# Fitting a nanobody to pyridoxine/pyridoxamine 5'-phosphate oxidase

How do you grip a surface where greasy side chains sit among serines, asparagines and charges? A binder must cover the hydrophobic parts while replacing the hydrogen bonds that polar groups make with water. That is the problem at this site on pyridoxine/pyridoxamine 5'-phosphate oxidase from Asgard archaea. All structures and binding outcomes here are computed, not measured in a lab.

Target: MNKMKEETRKLLDELMERPSSAYLATIDKNGSPSIRAVFNLRCKESFAHPAKVIKEYDKYPYSVYISTNTSSVKMKHIENNKKIALYFSIPDEGKGIMFQGEVEILDDLKFKESIWMKNWNIYYPKGYEDPDFTILKLKPKIMRGWFRGHFEYNFTD

Starting nanobody: QVQLQESGGGLVQAGGSLRLSCAASGNPVTNYPMGWYRQAPGKEREFVAGIVGTALKYADSVKGRFTISRDNAKNTVYLQMNSLKPEDTAVYYCAALNSPSQKMYWGQGTQVTVSS

Structure prediction before any mutation:
């Protein structure tokens, strides 16, 4: 893996951990992009417990974890085509990053239990075992971003 | 910043019905996930019903008997409770979830008592 500059690493940490939402782009059945907001489980302020568990579970600092509904249209897209993009931004500070790669659907029930937040029953009435509760993981292949100029990084060797 | 006030609780015989109301003030709750929770004596607060956008969610123990609804013009959420059982006896709380912060706003609760 190529070493990333310290200043770029700090910027990525900030953009991955401050926004409560990320924007997930999927490819629909017609080959068109489809985009929506999703919860960013690495956001320390909104998702302190899941973020802590994720850092212990996955030592790779650039993996992104999101939660979503199994029944959603985005999951139908992902089942057909696992290529996605995730966008994080802090618009007031003029900074953003996009990650690209193939998404993994995590079905580890122990992991899902470990990240569970009590307030999530309003979304998933059956708790962490709710069949509509899906966790997605992205280990990015490519990053492209902007902060006082463009930058990019290739995570693949 | 969001204030929630429940009403409509009371004493009812088993098999009866009650309708709970949750009036929201301070800010519109049109875009908030809203829900009802309940807490029986000596037990933890448990989820009863929720509304997230147009999706309606129910705990298995109340499905088919309880109906959640929302009136955005009145900034109010309702819980229609039919076929009540003694096991439904609890303090019922209205809740609003701020999705970005994941903060829950709670009402003060309303007592529902179902006699046999």
């Amino acid at each position: 893996m190529n070493k990333m500059k310290e200043e770029t690493r700090k910027l990525l940490d900030e953009l991955m951990e401050r926004p409560s939402s990320a924007y997930l782009a999927t490819i629909d059945k017609n080959g068109s992009p489809s985009i929506r907001a999703v919860f960013n489980l690495r956001c320390k302020e909104s998702f302190a417990h899941p973020a802590k568990v994720i850092k212990e579970y996955d030592k790779y600092p650039y993996s992104v974890y999101i939660s979503t509904n199994t029944s959603s249209v985005k999951m139908k897209h992902i089942e057909n085509n696992k290529k996605i993009a995730l966008y994080f931004s802090i618009p007031d500070e003029g900074k953003g990053i996009m990650f690209q790669g193939e998404v993994e659907i995590l079905d580890d029930l122990k992991f899902k239990e470990s990240i569970w937040m009590k307030n999530w029953n309003i979304y998933y009435p059956k708790g962490y075992e709710d069949p509509d509760f899906t966790i997605l993981k992205l280990k990015p292949k490519i990053m492209r971003g902007w902060f006082r100029g463009h930058f990019e990084y290739n995570f693949t060797d | 910043q969001v204030q929630l006030q429940e009403s409509g609780g009371g004493l009812v015989q088993a098999g009866g019905s009650l309708r709970l109301s949750c009036a929201a003030s301070g800010n519109p709750v049109t875009n908030y996930p809203m829900g009802w929770y309940r807490q029986a004596p000596g037990k933890e607060r448990e989820f009863v019903a929720g509304i997230v956008g147009t999706a309606l969610k129910y705990a298995d123990s109340v499905k088919g008997r309880f109906t959640i609804s929302r009136d955005n013009a009145k900034n109010t959420v309702y819980l229609q409770m039919n076929s009540l059982k003694p096991e439904d006896t609890a303090v019922y709380y209205c809740a609003a979830l701020n999705s970005p912060s994941q903060k829950m706003y709670w009402g003060q609760g309303t007592q529902v008592t179902v006699s046999s």

Numbering is sequential along each chain, with no antibody scheme. Initially, the binder's CDR1, CDR2 and framework cover target N121, I122, Y123 and P125, while CDR3 reaches target S20, F39, S46 and N119. Each candidate mutates the running best binder and is compared with it.

## Candidate 1

Q: Keep, cut or indifferent: N to L at position 31, A to E at 55, S to T at 99 and M to Q at 104?

A: Cut; predicted binding worsens sharply. Binder positions 31 and 55 make no steady contact either way. In CDR3, T99 preserves serine's contacts with target F39 and Y123, and Q104 still meets target N119. The contacts leave the loss unexplained.

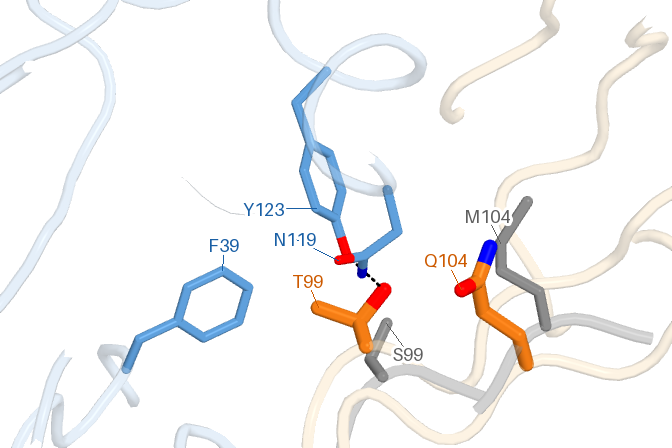
S to T at position 99 and M to Q at 104, with old side chains gray, new ones orange and target F39, N119 and Y123 blue. In every panel, a dashed line is a polar contact in that particular model; the text goes by what most predictions agree on, which may be fewer bonds.

## Candidate 2

Q: Do V to L at position 52, P to Q at 100, S to Y at 101 and Q to Y at 102 make a better predicted binder?

A: No, predicted far worse. Binder V52 rested on target Y123, and binder Q102 hydrogen-bonded to target N119 and W120. The variant cannot be placed reliably, so its contacts are unknown.

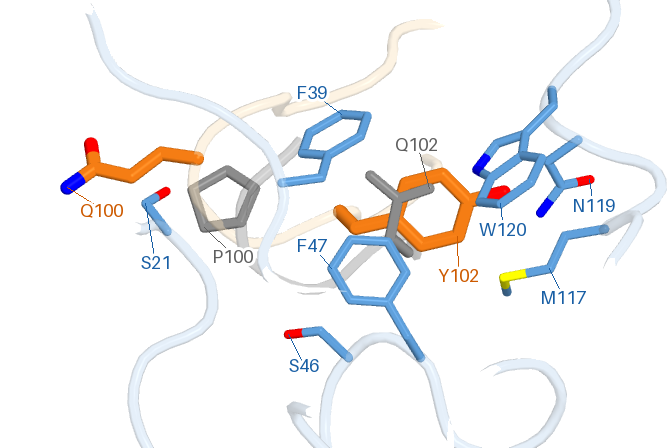
Q to Y at position 102 and P to Q at 100, with target S46, N119 and W120.

## Candidate 3

Q: Should I expect V to I at position 52, K to S at 57, S to F at 99 and M to Y at 104 to change binding?

A: Yes, expect it to be much worse. The original residues touched target Y123, P125, F39 and N119. With no dependable model of the new complex, no single mutation can be blamed.

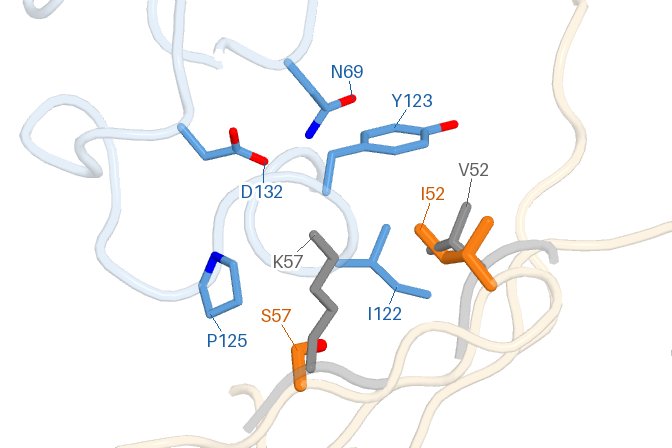
K to S at position 57 and V to I at 52, with target Y123, P125 and D132.

## Candidate 4

Q: True or false: P to D at position 33, P to W at 100, Q to G at 102 and M to F at 104 would favor binding.

A: True, as predicted, and this becomes the running best. In CDR1, D33 adds a hydrogen bond to target Y123. Binder W100 lies against target A37, its backbone bonding to target S21 instead of S20 and S46. Binder G102 gives up glutamine's hydrogen bonds, but framework Y37 now bonds to the backbone of target N119, a residue that binder F104 also covers. The new bonds may outweigh those lost, though the mutations share the credit.

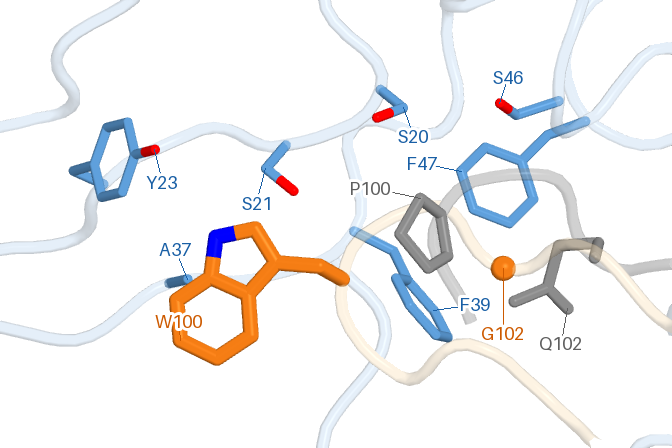
Q to G at position 102 and P to W at 100, with target S21, A37 and F39.

## Candidate 5

Q: Is G to R at position 102 with K to R at 103 deleterious to binding?

A: Yes, severely so in the prediction. Binder G102 only grazed target F39 and F47; arginine presses against both and target Y123. Binder R103 gains a salt bridge to target E45. Confining a large, charged side chain among aromatic rings may cost more than these contacts repay.

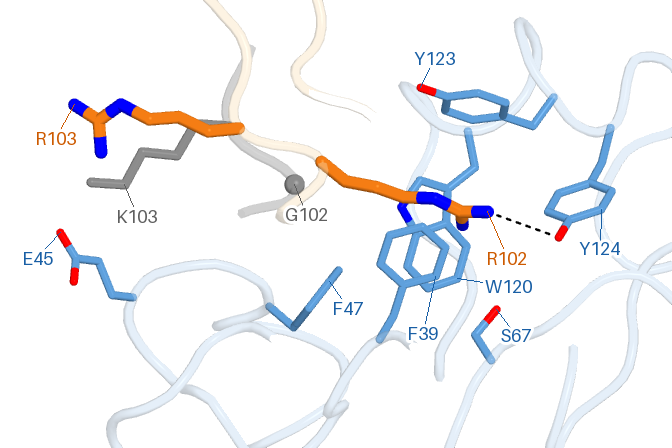
G to R at position 102 and K to R at 103, with target F39, E45, F47 and Y123.

## Candidate 6

Q: Is binding worse or better with D to P at position 33, W to L at 100, S to T at 101 and G to Q at 102?

A: Predicted worse. Binder Q102 recovers its hydrogen bonds to target N119 and W120, but framework Y37 and W106 let go of that asparagine. Binder P33 also lacks aspartate's bond to target Y123. The exchange appears unfavorable overall.

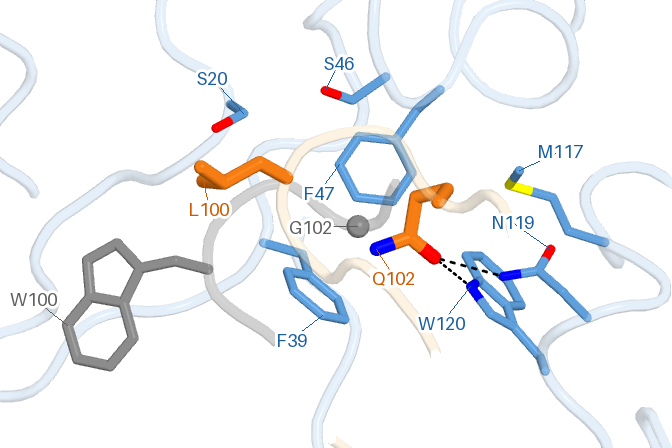
G to Q at position 102 and W to L at 100, with target S46, N119 and W120.

## Candidate 7

Q: What is the call on Y to L at position 58, N to F at 98 and S to E at 101?

A: Cut; modelled binding worsens. Binder position 58 still skims target P125, position 98 loses a faint contact with target F39, and E101 retains the backbone bond to target S46. None of this clearly explains the decline.

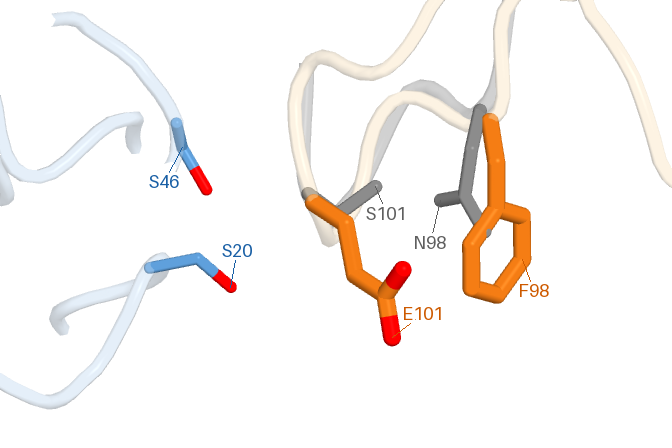
S to E at position 101 and N to F at 98, with target S20 and S46.

## Candidate 8

Q: Is the variant with N to L at position 31, N to D at 98 and G to Q at 102 predicted to bind better?

A: No, predicted comparable, so it is set aside. Binder L31 and D98 make no steady contact. Binder Q102 bonds to target N119 and W120, while framework Y37 again releases that asparagine. The two arrangements look like alternatives.

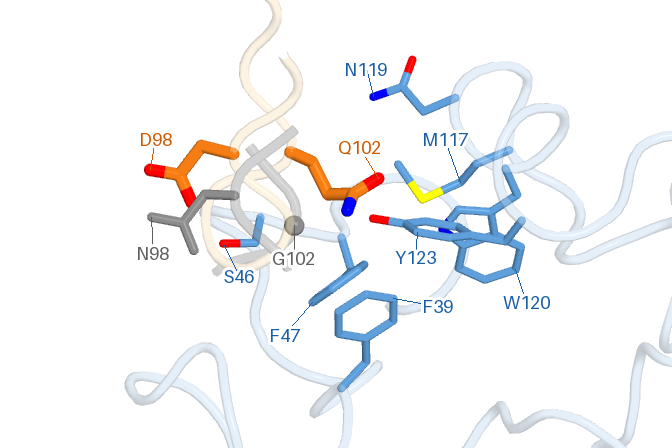
G to Q at position 102 and N to D at 98, with target F47, N119 and W120.

## Candidate 9

Q: Should D to P at position 33 and S to A at 99 leave binding intact, or change it?

A: Predicted binding stays intact, and the running best stands. Binder P33 touches target Y123 without the hydrogen bond, suggesting that bond is dispensable. Binder A99, like serine, only brushes target F39 and Y123.

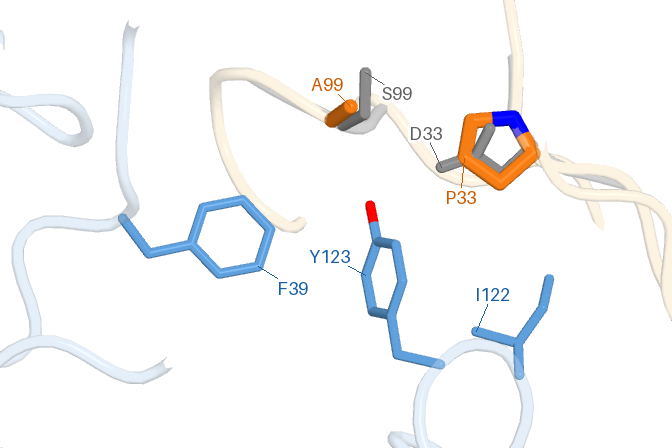
D to P at position 33 and S to A at 99, with target F39, I122 and Y123.

## Candidate 10

Q: True or false: L to I at position 97, S to D at 99 and G to S at 102 would favor binding.

A: False; computed binding weakens. Binder I97 stays on target Y123, and binder S102 adds a hydrogen bond to target W120. One possible cost is binder D99, which puts a charge beside the rings of target F39 and Y123.

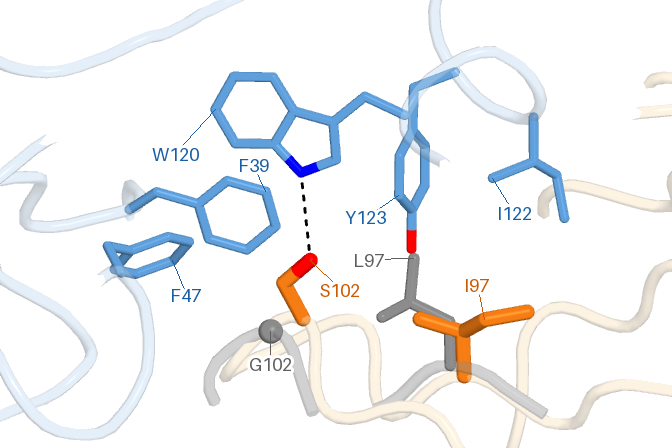
G to S at position 102 and L to I at 97, with target F39, W120 and Y123.

## Candidate 11

Q: Is Y to E at position 58 with W to D at 100 deleterious?

A: No, it is predicted neutral, and is not carried forward. Binder position 58 remains peripheral. Binder D100 loses tryptophan's contact with target A37 but bonds to target S20 and S21 through its backbone, which may be why such different side chains serve.

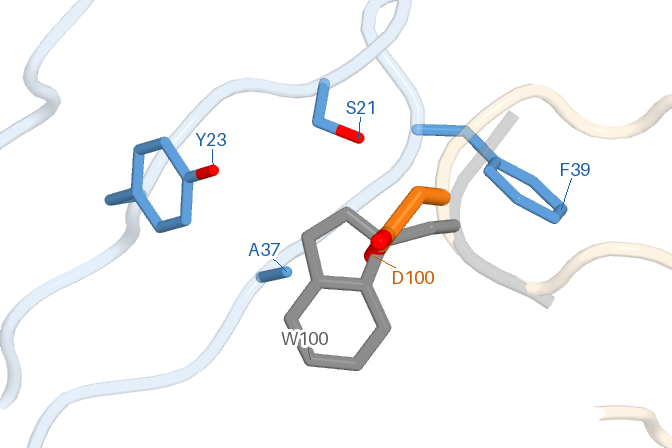
W to D at position 100, with target S21, Y23 and A37.

## Candidate 12

Q: Is binding worse or better with N to D at position 98 and S to V at 99?

A: Predicted better, giving a new running best. Both positions still touch target F39 only lightly, while binder W100 gains a backbone bond to target S20. Valine may suit its aromatic neighbors or steady CDR3, but its effect is not isolated.

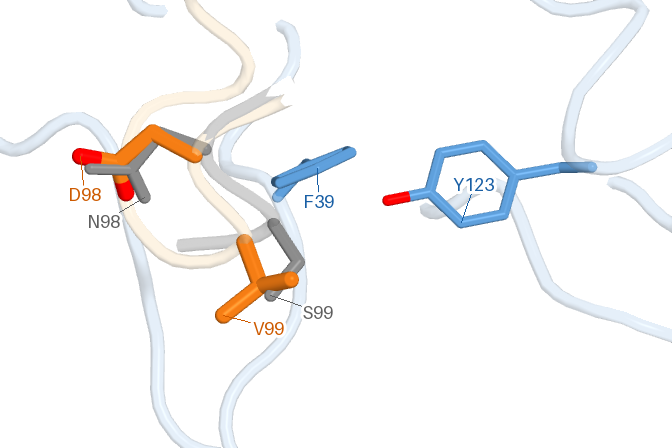
S to V at position 99 and N to D at 98, with target F39 and Y123.

## Candidate 13

Q: Keep, cut or indifferent: G to P at position 35, L to T at 97, V to G at 99 and F to L at 104?

A: Cut; predicted binding falls steeply. Binder L97 and F104 sat against target Y123 and N119, and the variant has no trustworthy placement. Proline and glycine could disturb the binder's shape, though that is conjecture.

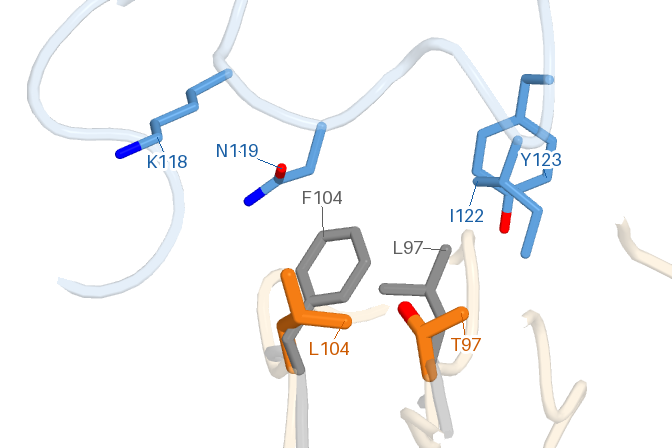
F to L at position 104 and L to T at 97, overlaid on the earlier design's pose, with target N119 and Y123.

## Candidate 14

Q: Do D to Y at position 33, D to K at 98 and S to I at 101 make a better predicted binder?

A: No, predicted much worse. Binder K98 has no steady partner, and binder I101 keeps the backbone bond to target S46. Binder Y33 meets target Y123 without a hydrogen bond, while binder V52 loses that ring, perhaps crowded out by the larger residue.

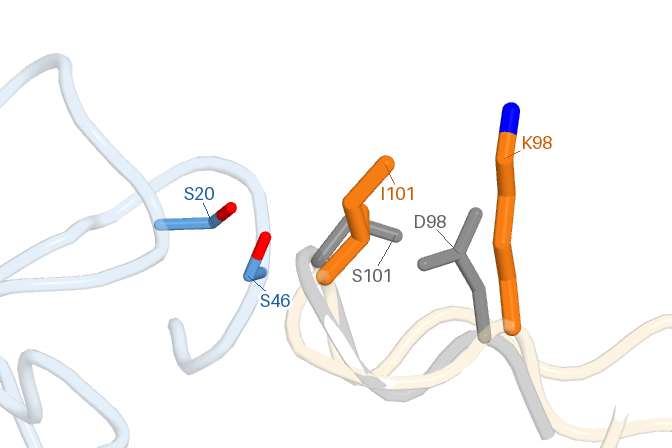
S to I at position 101 and D to K at 98, with target S20 and S46.

## Candidate 15

Q: Should I expect L to V at position 97, W to L at 100 and S to T at 101 to change binding?

A: Yes, expect a change for the better; all three join the running best. Binder V97 still reaches target Y123, and binder L100 keeps the backbone bonds to target S20 and S21 while shedding contact with target Y23 and A37. Binder T101 trades a bond to target S46 for packing against target S20. The same L100 and T101 appear in the weaker-predicted candidate 6, so context seems to matter.

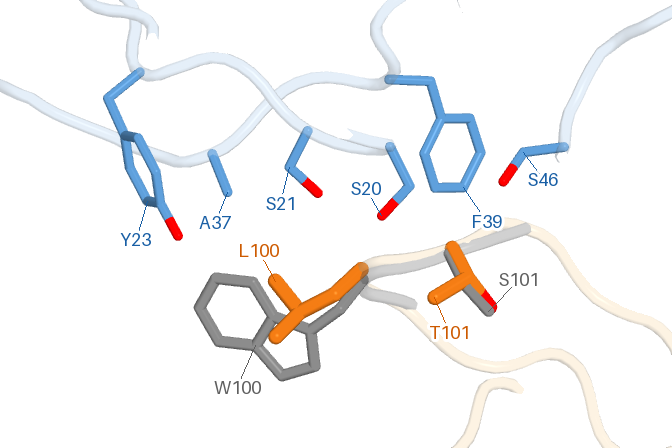
W to L at position 100 and S to T at 101, with target S20, S21, A37 and S46.

## Candidate 16

Q: True or false: V to M at position 52 and G to L at 102 would favor binding.

A: False; the prediction strongly disfavors it. Binder M52 holds target I122 but loses target Y123. Binder L102 pushes against target F39, F47 and Y123, as arginine did, hinting that reaching the tyrosine from here disrupts the fit.

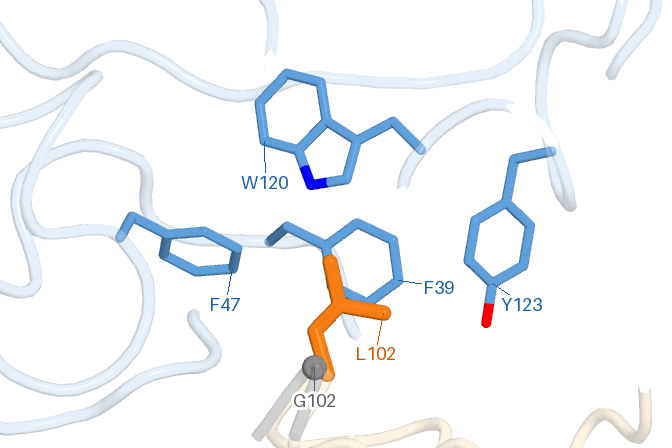
G to L at position 102, with target F39, F47 and Y123.

## Candidate 17

Q: Are D to E at position 33, K to P at 57, Y to F at 58 and F to M at 104 deleterious?

A: Yes, predicted deleterious. Binder E33, F58 and M104 preserve their predecessors' contacts. In CDR2, however, P57 loses lysine's salt bridge to target D132 and its bond to the backbone of target Y123, a plausible cause.

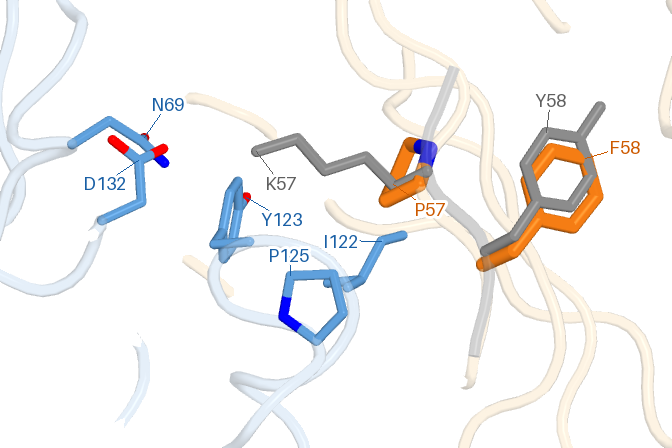
K to P at position 57 and Y to F at 58, with target Y123, P125 and D132.

## What this target wants

The overall best is candidate 15, which builds on candidates 4 and 12 and is predicted to bind far better than the start. Its new residues are D33, V97, D98, V99, L100, T101, G102 and F104.

Final nanobody: QVQLQESGGGLVQAGGSLRLSCAASGNPVTNYDMGWYRQAPGKEREFVAGIVGTALKYADSVKGRFTISRDNAKNTVYLQMNSLKPEDTAVYYCAAVDVLTGKFYWGQGTQVTVSS

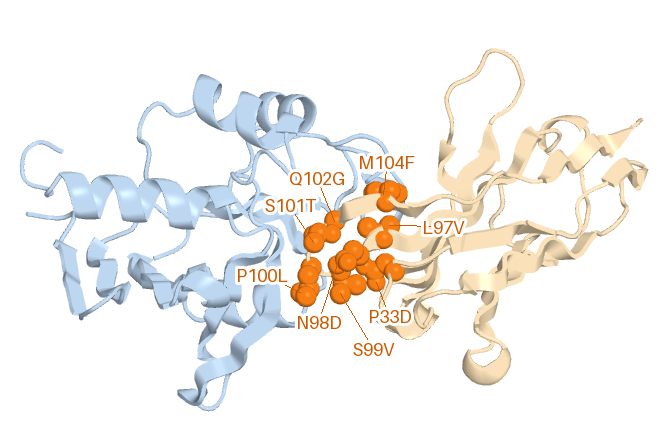
The final complex, with the target pale blue, the binder pale orange and side chains that differ from the start as orange spheres.

The predictions favor compact binder residues around target Y123: V52, V97, and D or P at 33. Binder F47 covers target N121, I122 and P125, while the aromatic binder residues Y37, F104 and W106 surround target N119. Binder K57 and D60 supply complementary charges for target D132 and K126.

In CDR3, position 100 appears to work through its backbone and accepts varied side chains. The predictions favor D98 with V99, and glycine at 102, where glutamine can be tolerated. They argue against R or L at 102, bulk at 33 or 52, and losing K57, although each warning comes from mutations made in combination.